# Mutating a minibinder against fructokinase

The target is fructokinase from Bacteroidota: MLKINDEEIVILSRMFGLPTDMTEAGLALKRQYALQEVILTCGTQGSYVFHDRGISFLHTPQVEVADTVGAGDSFTAGFCASLLRGCPIPEAHARAVAVSAYVCSQHGAMPRLPEELLQDRAPELG

The starting binder is: FFHNLRLVLFTPLSKKEIKRMVFSQAGDFRRYLRRLAPGVTDEEINRIILSTVDSLWKLHKAAH

Every structure and change in binding described here is a computed prediction, not a measurement.

## Trial 1: Leu36Phe/Glu44Asp/Leu59Ala

The binder's Leu36, in helix 2, sits among target Ala77, Arg95, Val99 and Leu113. In helix 3, its Glu44 grazes target Leu84 and its Leu59 rests on target Tyr33.

For predicted binding, these mutations are very harmful, so the starting sequence remains the working design. Phe36 reaches target Gly78 and Leu118, while Ala59 loses Tyr33. Crowding by the ring or a gap left by alanine could be responsible.

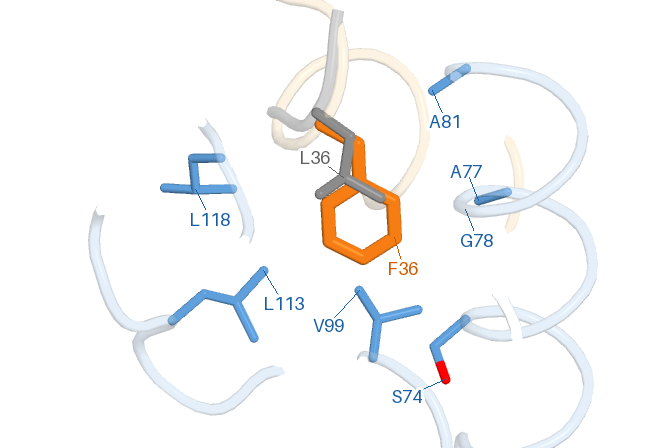
Leu36Phe near target Ala77, Val99 and Leu113, with the old side chain gray, the new one orange and target residues blue. In every panel, a dashed line is a polar contact in that particular model; the description keeps to bonds found in a majority of the models.

## Trial 2: Leu5Ser/Arg31Ile

Binder Leu5, in helix 1, lies against target Glu8 and Leu12, and binder Arg31, in helix 2, against target Met110.

The predicted outcome is no real change in binding, and neither mutation is kept. Ser5 hydrogen-bonds to Glu8, perhaps offsetting its lost packing, and Ile31 still meets Met110.

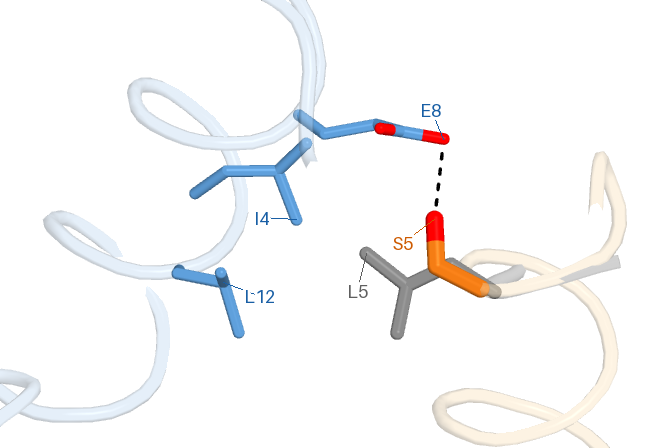
Leu5Ser beside target Ile4, Glu8 and Leu12.

## Trial 3: Arg6Phe/Tyr32Asp/Ala63Pro

Binder Arg6 forms a salt bridge with target Glu7 and touches Ile11. Binder Tyr32 nestles among target Asp73, Ser74, Ala77, Val103, Met110 and Leu113, hydrogen-bonding to the Ala109 backbone. Binder Ala63 meets target Phe16.

If these mutations go ahead, the working design is expected to be matched, so it stays. Phe6 retains Ile11, Asp32 hydrogen-bonds to Ser74, and Pro63 only brushes Phe16. The contacts do not explain why losing the tyrosine ring costs so little.

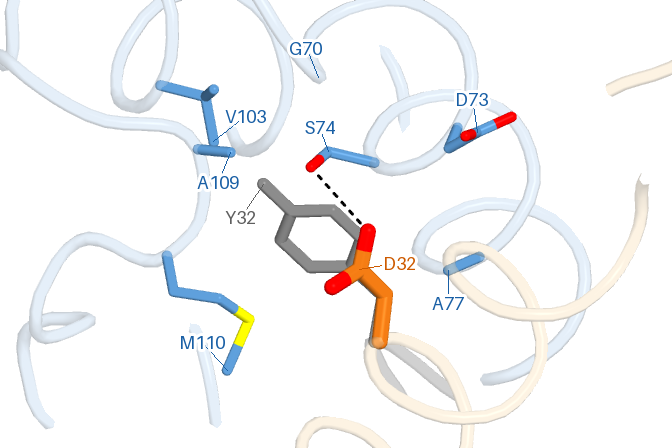
Tyr32Asp among target Asp73, Ser74 and Met110.

## Trial 4: Leu9Arg/Tyr32Val/Ala62Tyr

Binder Leu9 covers target Leu12 and Met15, binder Tyr32 occupies the site by target Val103 and Met110, and binder Ala62 faces target Phe16 and Tyr33.

Introducing these mutations is predicted to lower binding, and they are dropped. Arg9 shifts to target Ile11 and Met15, Val32 no longer reaches Val103, and Tyr62 loses Phe16. Placing a charge on a nonpolar patch is one plausible cost.

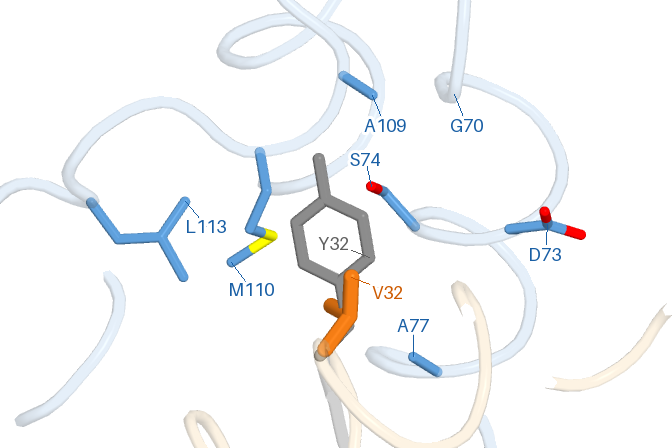
Tyr32Val near target Ser74, Ala77 and Met110.

## Trial 5: Phe29Tyr/Glu44His/Ala62Tyr

Binder Phe29, in helix 2, lies along Thr76, Ala77 and Cys80 of a target helix. The binder's Glu44 skims target Leu84, and its Ala62 meets target Phe16 and Tyr33.

Engineered into the working design, the mutations loosen predicted binding and are discarded. Tyr29 loses Cys80, His44 makes no lasting contact, and Tyr62 keeps both neighbors. Ala62Tyr also featured in the previous loss, suggesting limited room there, though it is not isolated.

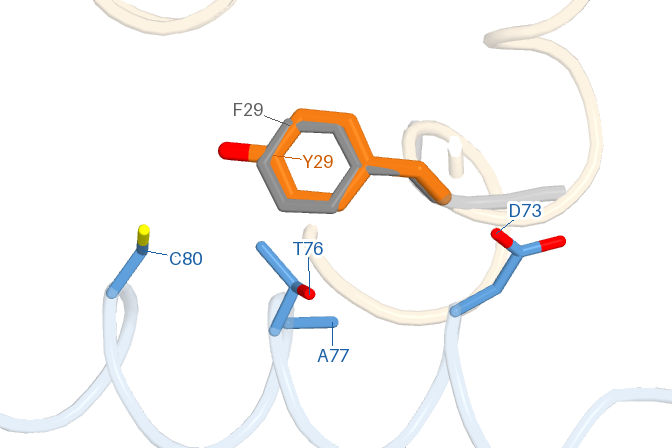
Phe29Tyr alongside target Thr76, Ala77 and Cys80.

## Trial 6: Tyr32Asn/Glu44Gln

Binder Tyr32 spreads its ring between target Asp73 and Met110, whereas binder Glu44 hardly reaches target Leu84.

As a result of these mutations, predicted affinity holds, and the working design is unchanged. Asn32 and Gln44 make only glancing contacts. Position 32 again appears more tolerant than its packing would suggest.

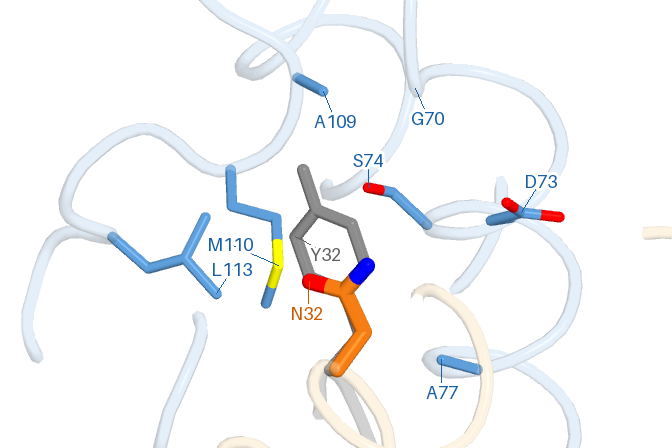
Tyr32Asn near target Asp73, Ser74 and Met110.

## Trial 7: Leu36Arg/Leu59Ala

Binder Leu36 fits beside target Val99, Leu113 and Arg95, while binder Leu59 leans on target Tyr33.

For modelled binding, the pair is very harmful and is rejected. The variant cannot be placed reliably on the target, so its contacts are unknown. Arginine probably suits a largely nonpolar pocket beside Arg95 poorly, but Leu59Ala, shared with trial 1, could equally explain the loss.

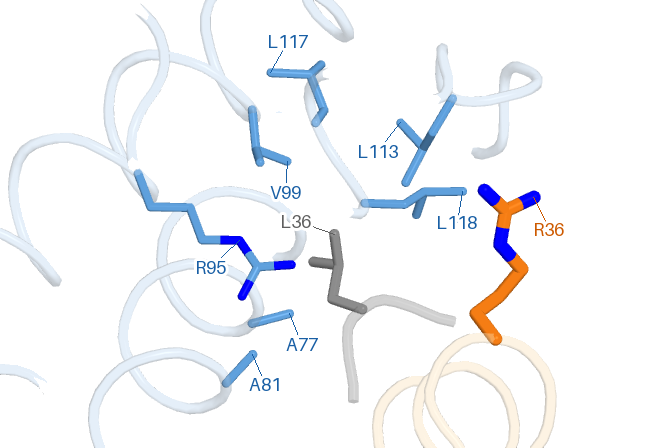
Leu36Arg, laid onto the earlier design's pose, near target Arg95, Val99 and Leu113.

## Trial 8: Leu5Trp/Ser51Thr/Ser55Val

Binder Leu5 touches target Glu8 and Leu12. In binder helix 3, Ser51 hydrogen-bonds to the backbone of target Met1, and Ser55 grazes target Met1, Leu2 and Leu35.

The outcome is a predicted loss of binding, so none is retained. Trp5 adds target Leu2 and Ile4, and Val55 settles against Leu2 and Leu35. However, Thr51 loses the hydrogen bond and binder Leu56 leaves Leu2, so the added bulk may displace existing contacts.

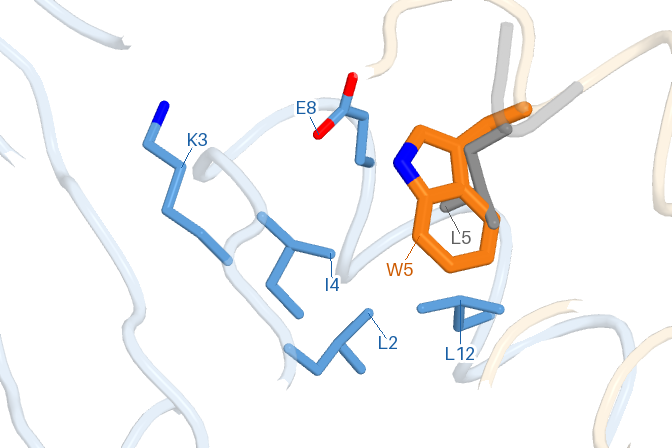
Leu5Trp among target Leu2, Ile4, Glu8 and Leu12.

## Trial 9: Leu9Tyr/Phe29Ile

Binder Leu9 contacts target Leu12 and Met15, and binder Phe29 covers target Thr76, Ala77 and Cys80.

If this pair goes ahead, the working design is predicted to be the better binder, so it stands. Tyr9 keeps leucine's partners, while Ile29 touches target Asp73 and Thr76. Either altered shape might fit less well, and the contacts cannot distinguish them.

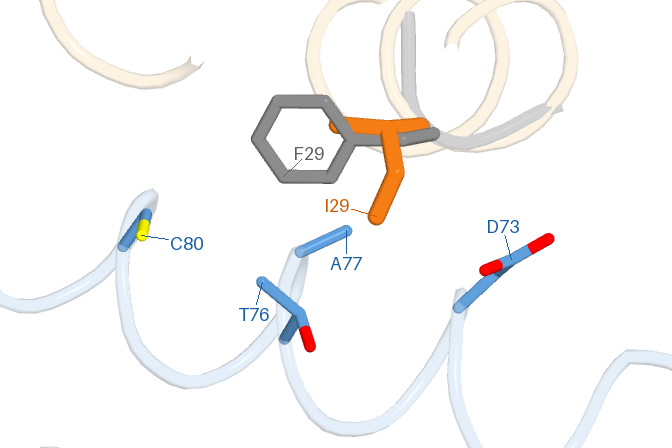
Phe29Ile beside target Asp73, Thr76 and Cys80.

## Trial 10: Leu5Met/Ser51Glu

Binder Leu5 rests on target Glu8 and Leu12, and binder Ser51 bonds to the target's Met1 backbone.

Introducing the pair is expected to leave binding intact, and it is not adopted. Met5 meets target Leu2 and Glu8, while Glu51 trades its hydrogen bond for contact with target Gln36. That bond therefore seems dispensable, and unlikely to explain trial 8 alone.

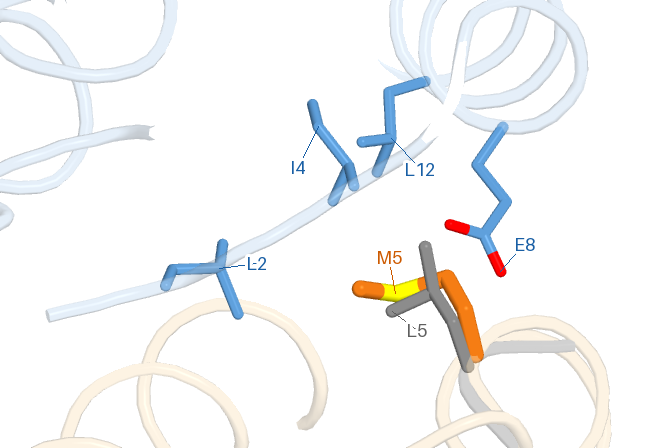
Leu5Met near target Leu2, Glu8 and Leu12.

## Trial 11: Leu9Tyr/Tyr32Phe

Binder Leu9 sits on target Leu12 and Met15, while binder Tyr32 supplements its packing with a hydrogen bond to the target's Ala109 backbone.

Built into the working design, these mutations loosen modelled binding and are set aside. Tyr9 keeps the same neighbors, and Phe32 loses the bond but retains most packing. Since harsher changes at 32 are tolerated and both Leu9Tyr variants fare worse, suspicion falls on the ring at 9.

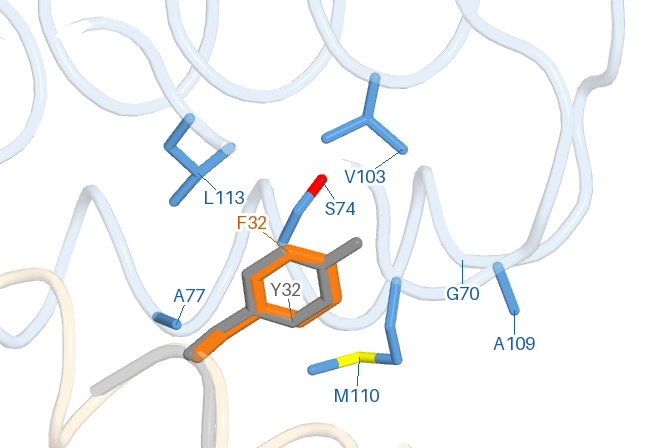
Tyr32Phe among target Val103, Ala109 and Met110.

## Trial 12: Asp28Phe/Tyr32Phe/Ser51Asp

Binder Asp28 touches target Met110 and Asp73, bringing like charges together. The binder's Tyr32 and Ser51 bond to the target backbone at Ala109 and Met1, respectively.

With these mutations, computed affinity holds, and the working design stays. Phe28 lies against Asp73, Ala109 and Met110, Phe32 remains well packed, and Asp51 makes only slight contact. Relief from repulsion may balance the lost hydrogen bonds.

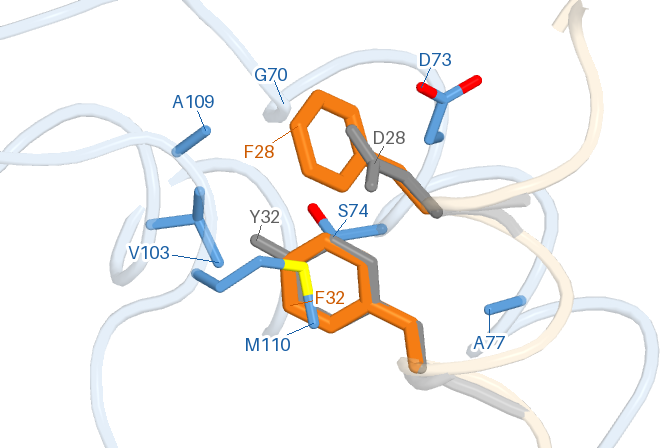
Tyr32Phe and Asp28Phe near target Asp73, Ala109 and Met110.

## Trial 13: Arg6Gln/Leu33Phe/Arg35Met

Binder Arg6 pairs with target Glu7. In binder helix 2, Leu33 covers target Ala77, Cys80, Ala81 and Leu84, and Arg35 hydrogen-bonds to the target's Pro111 backbone.

For predicted binding, the set is inconsequential and is not kept. Gln6 touches target Ile11, Phe33 loses only Ala77, and Met35 rests on target Met110 and Leu113. As in trial 3, the Glu7 salt bridge seems to add little, perhaps because water competes for it.

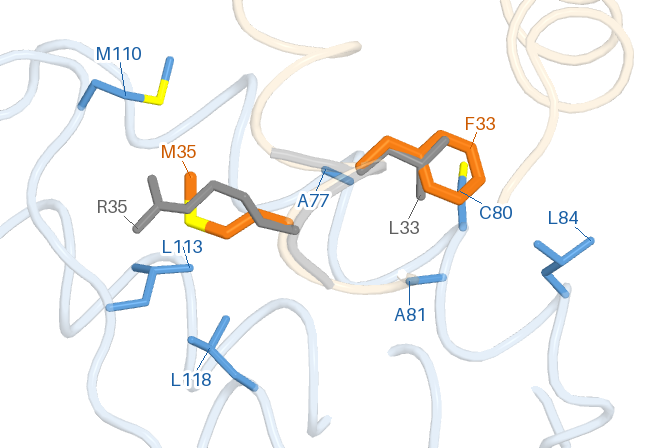
Leu33Phe and Arg35Met beside target Cys80, Leu84, Met110 and Leu113.

## Trial 14: Leu5Ile/Leu9Lys/Leu59Glu

These binder leucines face the target's N-terminal region: Leu5 meets Glu8 and Leu12, Leu9 meets Leu12 and Met15, and Leu59 meets Tyr33.

The outcome is a large loss of predicted binding, and the set is rejected. Ile5 disengages, Lys9 keeps only Leu12, and Glu59 merely brushes target Leu2, Leu12 and Leu29. These nonpolar surroundings probably offer charged groups nothing in exchange for shedding water.

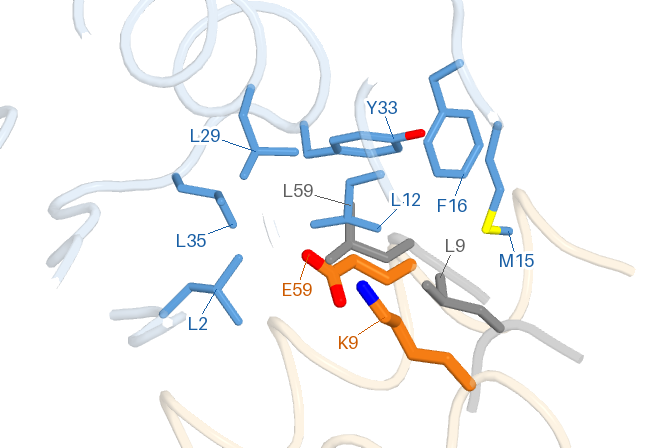
Leu59Glu and Leu9Lys near target Leu12, Met15 and Tyr33.

## Trial 15: Asp28Arg/Tyr32Phe/Glu44Gln

Binder Asp28 lies close to the likewise negative target Asp73. The binder's Tyr32 bonds to target Ala109, and its Glu44 skims target Leu84.

If these mutations go ahead, the working design is predicted to be outperformed, so all are carried forward. Arg28 forms a salt bridge with Asp73, Phe32 preserves most ring contacts, and Gln44 remains peripheral. Turning repulsion into attraction is a plausible reason, since the other mutations appeared earlier without a gain, although Asp28Arg is not tested alone.

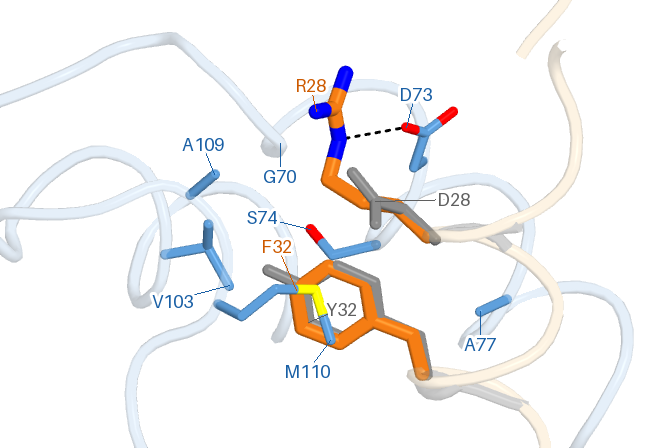
Tyr32Phe and Asp28Arg beside target Asp73, Val103 and Met110.

## Trial 16: Leu9Met/Phe29Thr/Ile48Val

Binder Leu9 touches target Leu12 and Met15. The binder's Phe29 spans target Thr76, Ala77 and Cys80, and its Ile48, in helix 3, also meets Cys80.

Introducing these mutations raises predicted binding, giving a new working design. Met9 additionally reaches target Phe16, Val48 retains Cys80, and Thr29 keeps Thr76 while hydrogen-bonding to target Asp73. The new bond or the wider nonpolar contact could contribute, but their effects cannot be separated.

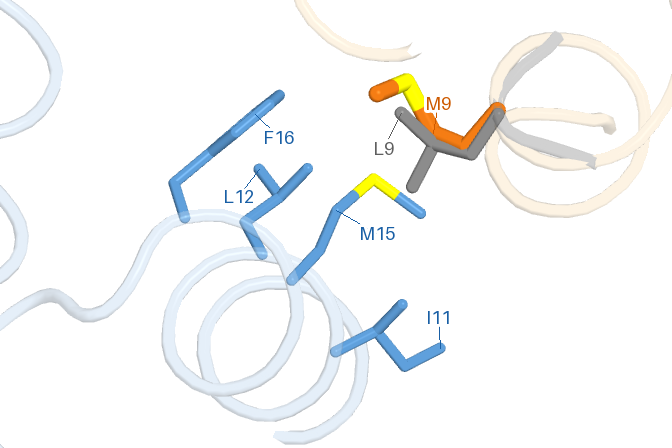
Leu9Met near target Leu12, Met15 and Phe16.

## Trial 17: Phe1Met/Met9Leu

Phe1, in the binder's N-terminal loop, rests on target Asp73 and Thr76. Binder Met9, here reverting to leucine, touches target Leu12, Met15 and Phe16.

Engineered into the working design, the pair tightens predicted binding and is kept. The binder's Met1 hydrogen-bonds through its backbone to Asp73, while Leu9 gives up Phe16. Further bonding to Asp73 or leucine's lower flexibility might help, and reaching Phe16 from position 9 appears unnecessary.

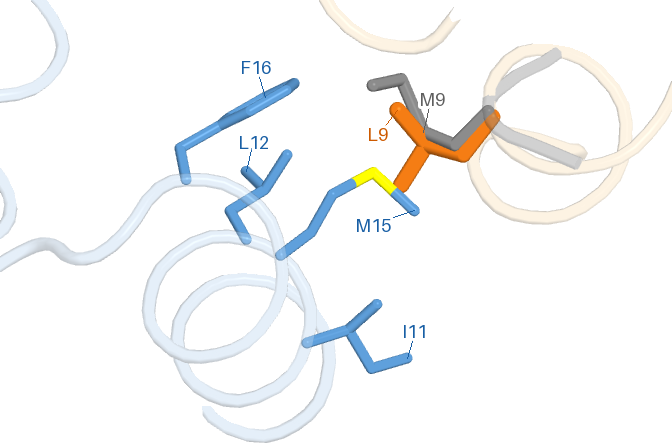
Met9Leu beside target Leu12, Met15 and Phe16.

## The final design

The best design carries Phe1Met/Asp28Arg/Phe29Thr/Tyr32Phe/Glu44Gln/Ile48Val and is predicted to bind far better than the starting one.

Its sequence is: MFHNLRLVLFTPLSKKEIKRMVFSQAGRTRRFLRRLAPGVTDEQINRVILSTVDSLWKLHKAAH

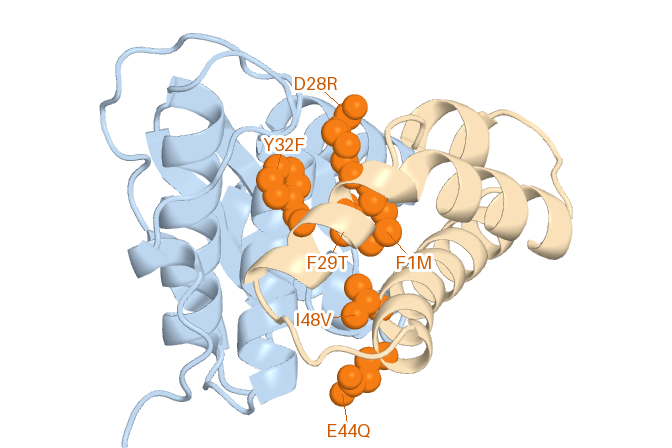
The final complex, with the target pale blue, the binder pale orange and side chains that differ from the start as orange spheres.

## What this target wants from a binder

The predictions favor nonpolar anchors combined with polar partners for target Asp73, though every preference is inferred from grouped mutations. Each gain adds a partner for that aspartate: binder Arg28, Thr29 and the backbone of residue 1.

Medium-sized hydrophobic side chains suit the anchors: binder Leu9 on target Leu12 and Met15, binder Leu36 by target Val99 and Leu113, and binder Leu59 on target Leu2 and Tyr33. Binder position 62 appears to prefer a small residue. Position 32 packs extensively as phenylalanine yet tolerates small polar replacements, and position 6 does not need its salt bridge.

The predictions argue against charge or tyrosine at binder position 9, tyrosine at 62, an acid at 28, and phenylalanine or arginine at 36. Above all, they favor keeping Leu59, whose replacement accompanies every large loss.